The starting design is a 90-residue minibinder that lays two helices against the transcription antitermination protein NusB from an unclassified Candidatus Fermentibacteria organism.

Target sequence: MGVRNRARKFLLQARYAAMMNGDPLDNNLETLGLSARFAPPERLWIAGIARAVTENIERIDGLIEGCLENWRLERLNPLSRLLIEQALAEVLYTGTDAPVAIDEAVELAREFEGDEAAGFVNAVLDRAIASAGRPS

Starting design: RRDREIRYLREELAALKEYIDILKRYIDPLQRFIRRFRRFIRASDDDDDDDREEILEFLQEFLVDLIEVLMKPEAAYRRAKAEYRALVAA

Predicted starting complex, target first:
């Protein structure tokens, strides 16, 4: 697994921990060992995605809800929601190529939730990214 | 058939919940200990912290592994619970 894929999984784990314990994401990143696990360039990259998802969560969640037909964001499996939010933040605010970010989010969804969730994550990310890139 | 499916889901939910609760009973205190230990290391006189840093890194690796182990059964639990609620409501 490449260093950026390890970083994406680590960030997901930190966000999952934050959801469970209610502590700020930055505290969870440090508790899980961000500094011990990653060299400075990757630490900054992880912190950048973490900041992007935190600062832009309302827009990100709005894009997701726009892709869900008569379905509330709260009804999503929490892990699927975390994956979609994180991948959107990476694409929209850090410049990662969309196919790369989508592929990695789909693989994490398959690992933890299975093939049906992976397909769902793929479909929502495709739609949300297309929505965000549309000219007015 | 529907009654058997509801009974199966109820049993699966109970087993997953018990397993998840056990995992959280290890994760919660480990998280708290790591936070306190990190503060202790950072606040202490730093003459020779190598052994303490090595212990901290080991505990952090263990915590990451436990969180990873928790994520799959918790996803399964939520999926089964949604299915159970849909069957009971029908």
């Amino acid at each position: 697994m490449g260093v950026r894929n390890r970083a994406r999984k680590f960030l997901l784990q930190a966000r999952y921990a934050a959801m469970m314990n209610g502590d700020p994401l930055d505290n969870n990143l440090e508790t899980l060992g961000l500094s011990a696990r990653f060299a400075p360039p990757e630490r900054l990259w992880i912190a950048g995605i973490a900041r992007a998802v935190t600062e832009n969560i309302e827009r990100i969640d709005g894009l997701i809800e726009g892709c869900l037909e008569n379905w509330r964001l709260e009804r999503l499996n929490p892990l699927s929601r975390l994956l979609i939010e994180q991948a959107l933040a990476e694409v929209l605010y850090t410049g990662t190529d969309a196919p790369v970010a989508i592929d990695e989010a789909v693989e994490l969804a398959r690992e933890f939730e299975g093939d049906e969730a992976a397909g769902f994550v793929n479909a929502v990310l495709d739609r949300a990214i297309a929505s965000a890139g549309r000219p007015s | 058939r529907r009654d058997r499916e509801i009974r199966y889901l109820r049993e699966e939910l109970a087993a997953l919940k018990e397993y998840i609760d056990i995992l959280k009973r290890y994760i919660d205190p480990l998280q708290r200990f790591i936070r306190r230990f990190r503060r202790f290391i950072r606040a202490s006189d730093d003459d020779d912290d190598d052994d303490r840093e090595e212990i901290l890194e080991f505990l952090q690796e263990f915590l990451v592994d436990l969180i990873e182990v928790l994520m799959k059964p918790e996803a399964a639990y939520r999926r089964a619970k949604a299915e159970y609620r849909a069957l009971v409501a029908a």

The binder's second helix makes most of the contacts. Its Leu63, Val64, Ile67, Leu70 and Met71 cover a largely hydrophobic target surface that includes Tyr16, Met20, Leu32 and Phe112. The first helix adds a more polar edge along the target's Asn21, Asp23, Glu30 and Thr31.

All structures and outcomes here are model predictions, with no experimental check. Each candidate mutates the template, meaning the best binder so far, and is compared with it.

What does Ile6Leu do at a first-helix position with no steady target contact?

Result: Predicted binding is about the same, and the template stays. Leucine makes no steady contact either.

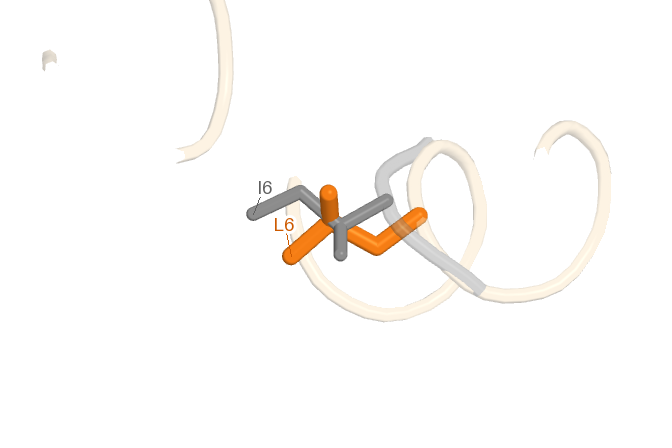
Ile6Leu has no target residue near enough to draw; close-ups show the old side chain in gray, the new in orange and target residues in blue. Here and below, any dashes link polar atoms that lie close in one sampled model; the text goes by what most predictions agree on, which may be fewer bonds.

And Glu83Gln, which removes a charge from a second-helix residue that is also off the interface?

Result: Predicted affinity hardly moves, so the mutation is left behind. Glutamine also stays clear of the target.

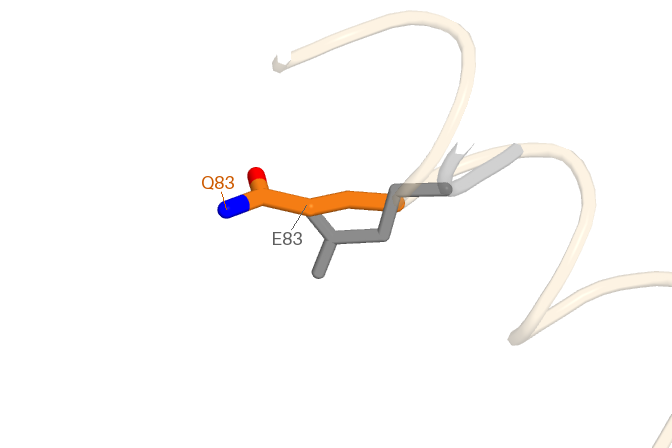
Glu83Gln, with no target residue close enough to show.

The binder's Gln31 hydrogen-bonds to the target's Asn21. How does Gln31Lys fare?

Result: This candidate is a poorer predicted binder and is dropped. Lysine keeps a bond to Asn21 and also reaches the target's Ala17 backbone, Asn28, Asp23 and Thr31. However, the binder's Gln60, Val64 and Glu68 each lose a contact. Accommodating the longer, charged side chain may disturb the second helix's fit.

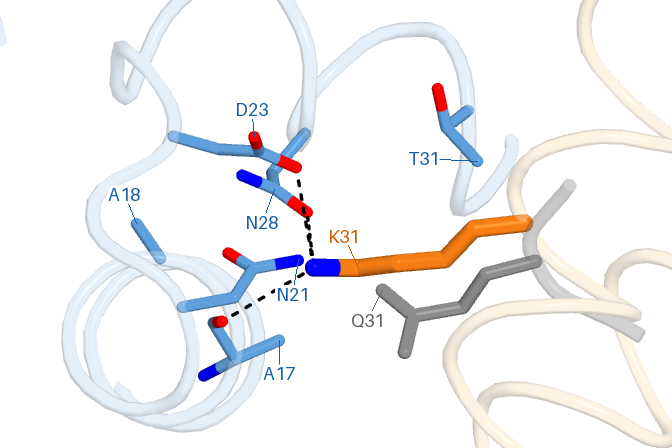
Gln31Lys among the target's Ala17, Asn21, Asp23, Asn28 and Thr31.

What follows from Ile34Val, which shortens a side chain resting on the target's Thr31?

Result: The model sees little difference in binding, and the template stands. Valine still reaches Thr31, apparently enough in this setting.

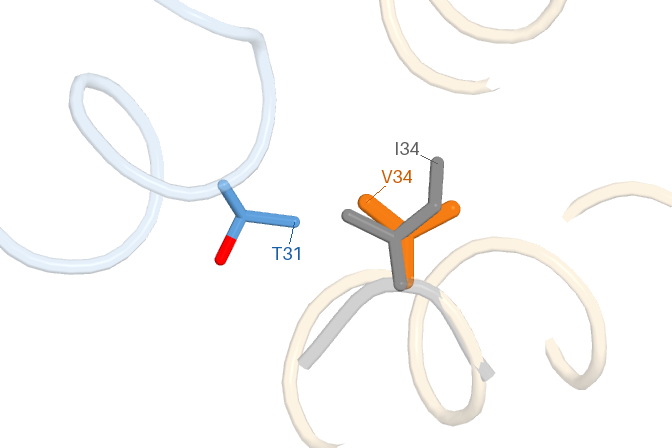
Ile34Val beside the target's Thr31.

The binder's Arg78 lies against the target's Pro78. What happens with Arg78His?

Result: Predicted binding is stronger, and this becomes the template. Histidine touches both Asn77 and Pro78 of the target. Nearby, the binder's Ala75 gains a backbone hydrogen bond to Asn77, and its Glu74 settles against the target's Tyr16. A compact ring probably lets this end of the helix seat better than a long, flexible arginine does.

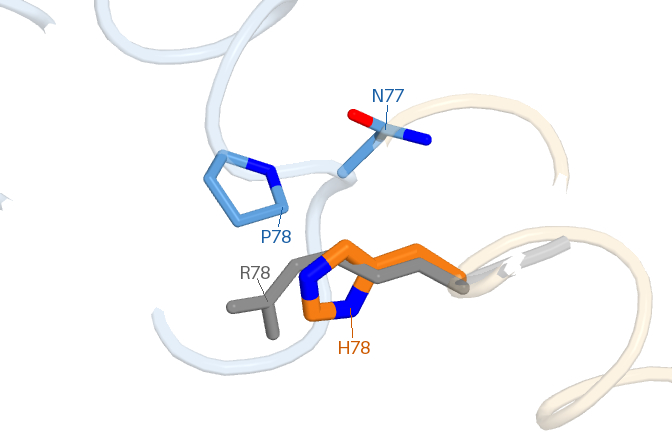
Arg78His with the target's Asn77 and Pro78.

What about Arg38Met with Glu74Asp? Arg38 leans on the target's Glu30 and forms a salt bridge with it, while Glu74 touches and hydrogen-bonds to the target's Tyr16.

Result: Predicted affinity increases, and both mutations join the template. Methionine keeps the packing on Glu30, the binder's Arg42 takes over the salt bridge, and aspartate retains both interactions with Tyr16. The binder's Glu68 gains a hydrogen bond to the target's Gln13, although it and Val64 lose some packing. Sharing Glu30 between a nonpolar and a charged partner may help, but neither mutation can be credited alone.

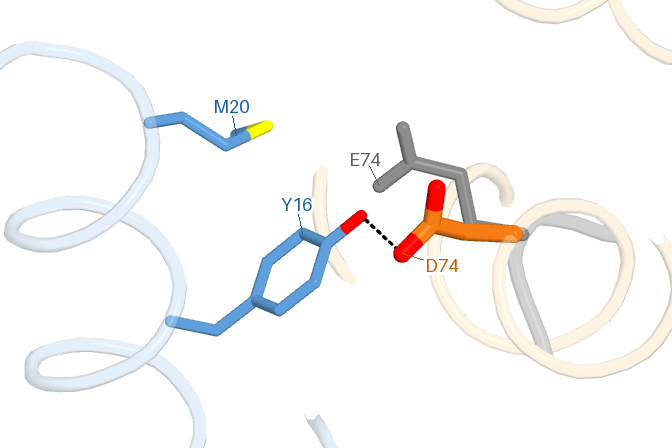
Glu74Asp near the target's Tyr16 and Met20.

How do Gln31Ile and Glu68Asp behave together? Gln31 bonds to the target's Asn21. Glu68 pairs with the target's Lys9, bonds to Gln13, touches Phe112 and sits near the like-charged Glu111.

Result: By the model, this candidate is less likely to bind, and it is set aside. Isoleucine makes no steady contact, and the binder's Ile34, Met38 and Arg42 lose their hold on the target's Thr31 and Glu30. Aspartate keeps Gln13 and Phe112 but loses the Lys9 salt bridge. Either mutation could contribute.

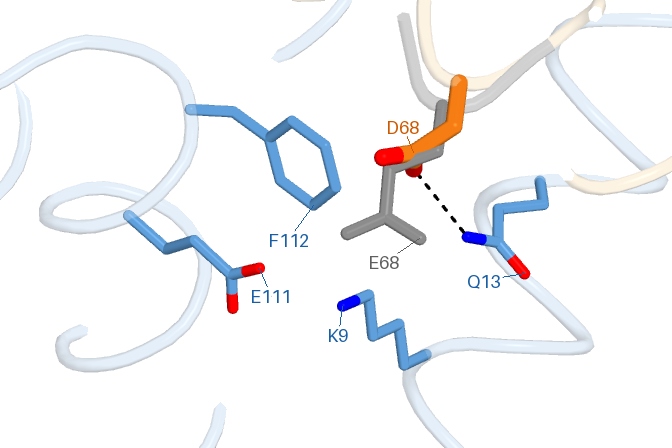
Glu68Asp amid the target's Lys9, Gln13, Glu111 and Phe112.

What does Gln31Ile do alone, replacing the amide that bonds to the target's Asn21?

Result: Predicted binding is far weaker, so the template keeps Gln31. The same first-helix contacts disappear. Isoleucine's side chain cannot hydrogen-bond, and since lysine also fared poorly, glutamine's size and neutral polarity seem to suit this spot. The contacts do not explain why the preceding pair suffered less.

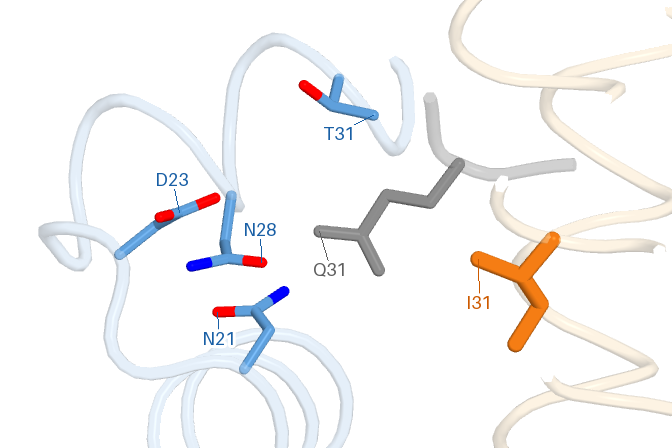
Gln31Ile facing the target's Asn21, Asp23, Asn28 and Thr31.

Arg2 has no steady target contact, and Lys72 rests on the target's Phe112. What comes of Arg2Lys with Lys72His?

Result: The pair is computed to be roughly neutral and is not kept. Lys2 stays off the interface, and histidine preserves the Phe112 contact.

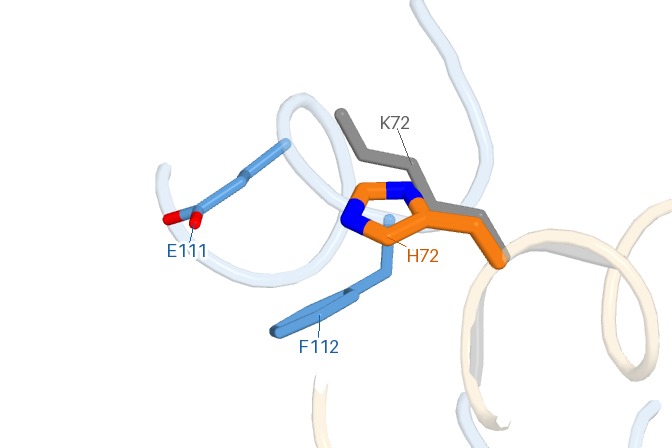
Lys72His by the target's Glu111 and Phe112.

And Lys72His by itself, at that same contact with Phe112?

Result: Predicted affinity is essentially level, leaving the template as it is. Histidine also touches the target's Glu111. Either a ring or lysine's hydrocarbon stem seems able to cover Phe112.

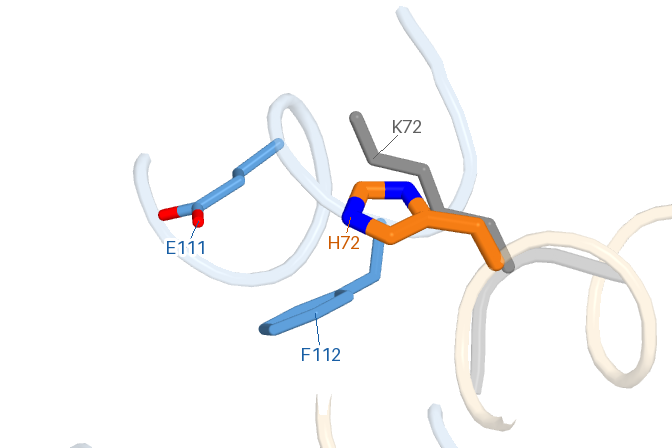
Lys72His alone, with the target's Glu111 and Phe112.

What happens when Glu68Asp alone shortens the acid that meets the target's Lys9, Gln13 and Phe112?

Result: The candidate is an equally good predicted binder, or nearly so, and is not adopted. Aspartate keeps all these contacts and remains near the target's Glu111. This points to Gln31Ile as the main liability in their earlier pairing.

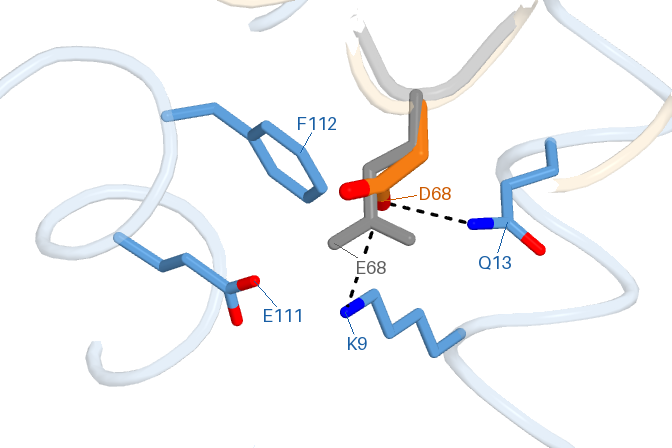
Glu68Asp alone, surrounded by the target's Lys9, Gln13, Glu111 and Phe112.

How does Glu68Asp, at that same site, combine with Arg79Lys, where arginine only grazes the target's Asn77 and Glu113?

Result: No clear change in binding is predicted, and neither mutation is kept. Aspartate again preserves the contacts, while lysine merely brushes the target's Asn77 and Glu116.

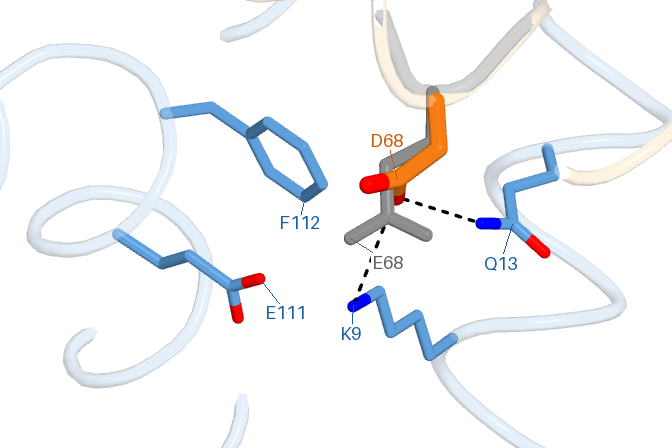
Glu68Asp from this pair, with the target's Lys9, Gln13, Glu111 and Phe112.

The binder's Arg35 forms a salt bridge with the target's Asp23 and lies on Thr31. What does Arg35Gln do?

Result: Predicted binding holds about steady, and the template is unchanged. Glutamine hydrogen-bonds to Asp23 and still touches Thr31, so the charge appears dispensable here.

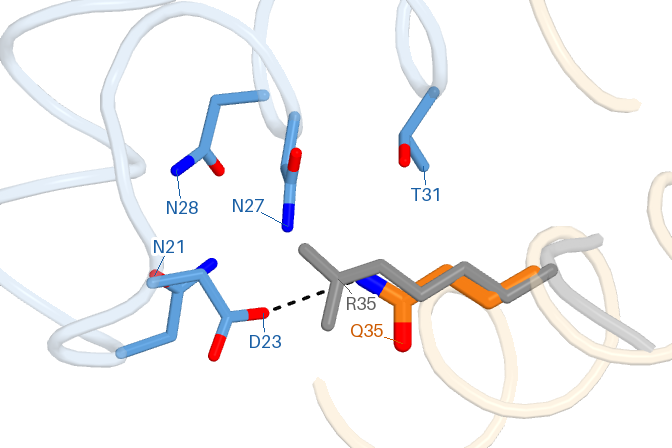
Arg35Gln near the target's Asn21, Asp23 and Thr31.

What about Glu61Asp with Lys72His? Glu61 scarcely reaches the target's Arg37, and Lys72 sits on its Phe112.

Result: The combination is computed to be neither favorable nor unfavorable and is passed over. Aspartate forms a salt bridge with Arg37, and histidine touches Glu111 and Phe112, while the binder's Ala75 loses its bond to the target's Asn77. An added salt bridge does not guarantee a predicted gain.

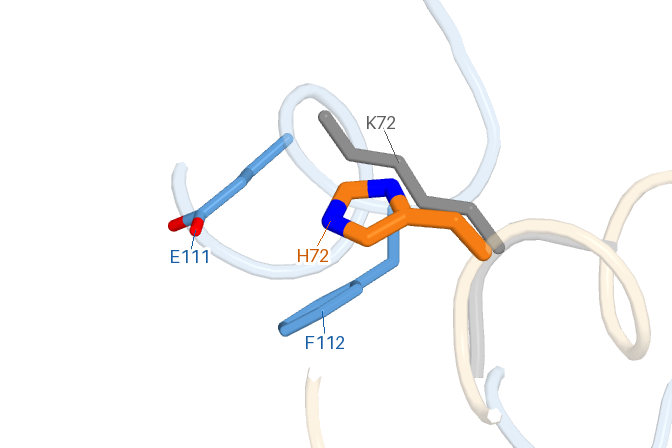
Lys72His from this pair, next to the target's Glu111 and Phe112.

Ile34 and Arg35 both touch the target's Thr31, and Arg35 also pairs with Asp23. How does Ile34Val with Arg35Gln turn out?

Result: Predicted affinity decreases sharply, and the pair is dropped. Valine loses steady contact, and glutamine keeps Thr31 but not Asp23, which the binder's Arg32 picks up. Each mutation was tolerated alone, though Ile34Val was tried on an earlier template. Shortening both neighbors may leave this edge too little support.

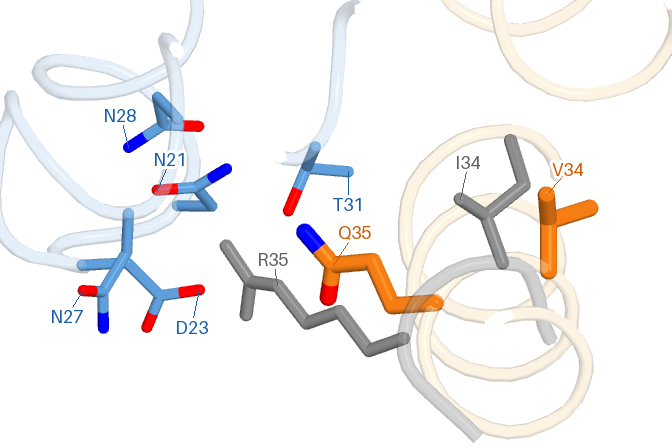
Ile34Val and Arg35Gln opposite the target's Asn21, Asp23 and Thr31.

What do Gln31Ile and Lys72His do together, changing the partners of the target's Asn21 and Phe112?

Result: This is a much poorer predicted binder, and the template remains. Histidine keeps Phe112, but the first helix again loses contacts with the target's Asn21, Glu30 and Thr31. Given the single mutations, Gln31Ile is the likely cause.

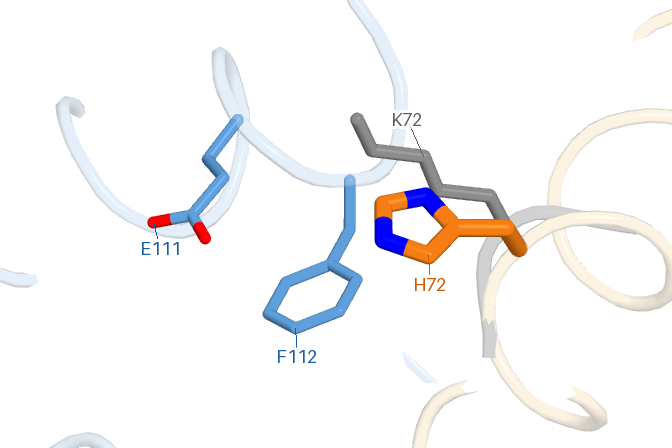
Lys72His from the pairing with Gln31Ile, beside the target's Glu111 and Phe112.

The best design overall carries Arg38Met, Glu74Asp and Arg78His. It is a better predicted binder than the start, and its interface is modelled with confidence.

Final design: RRDREIRYLREELAALKEYIDILKRYIDPLQRFIRRFMRFIRASDDDDDDDREEILEFLQEFLVDLIEVLMKPDAAYHRAKAEYRALVAA

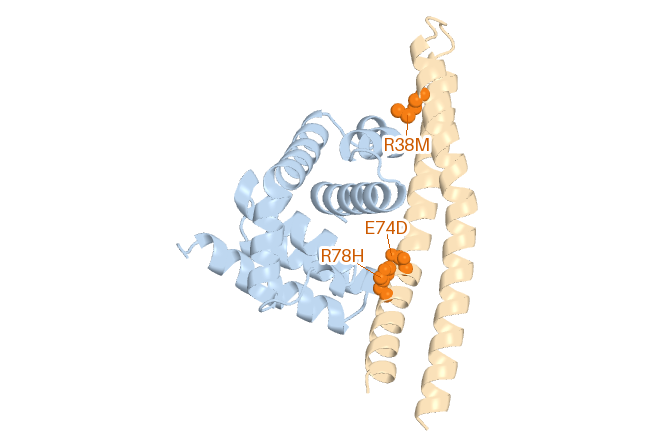
The final complex, with the target in pale blue, the binder in pale orange and the mutated side chains as orange spheres.

What does this target want from a binder? The predictions favor a hydrophobic second-helix face, with Leu63, Val64 and Ile67 on the target's Leu32, Leu70 on its Tyr16 and Met20, and Met71 between its Tyr16, Leu79 and Phe112. These binder residues were never varied, so their importance is inferred from contacts. Around them, the model favors histidine at binder position 78 and, as a pair, methionine at 38 with aspartate at 74. Position 68 accepts either acid, and 72 takes lysine or histidine.

On the first helix, the predictions favor glutamine at 31 for the target's Asn21, packing from 34 on the target's Thr31, and a hydrogen-bond donor at 35 for its Asp23. They argue against isoleucine or lysine at 31, and against shortening 34 and 35 together.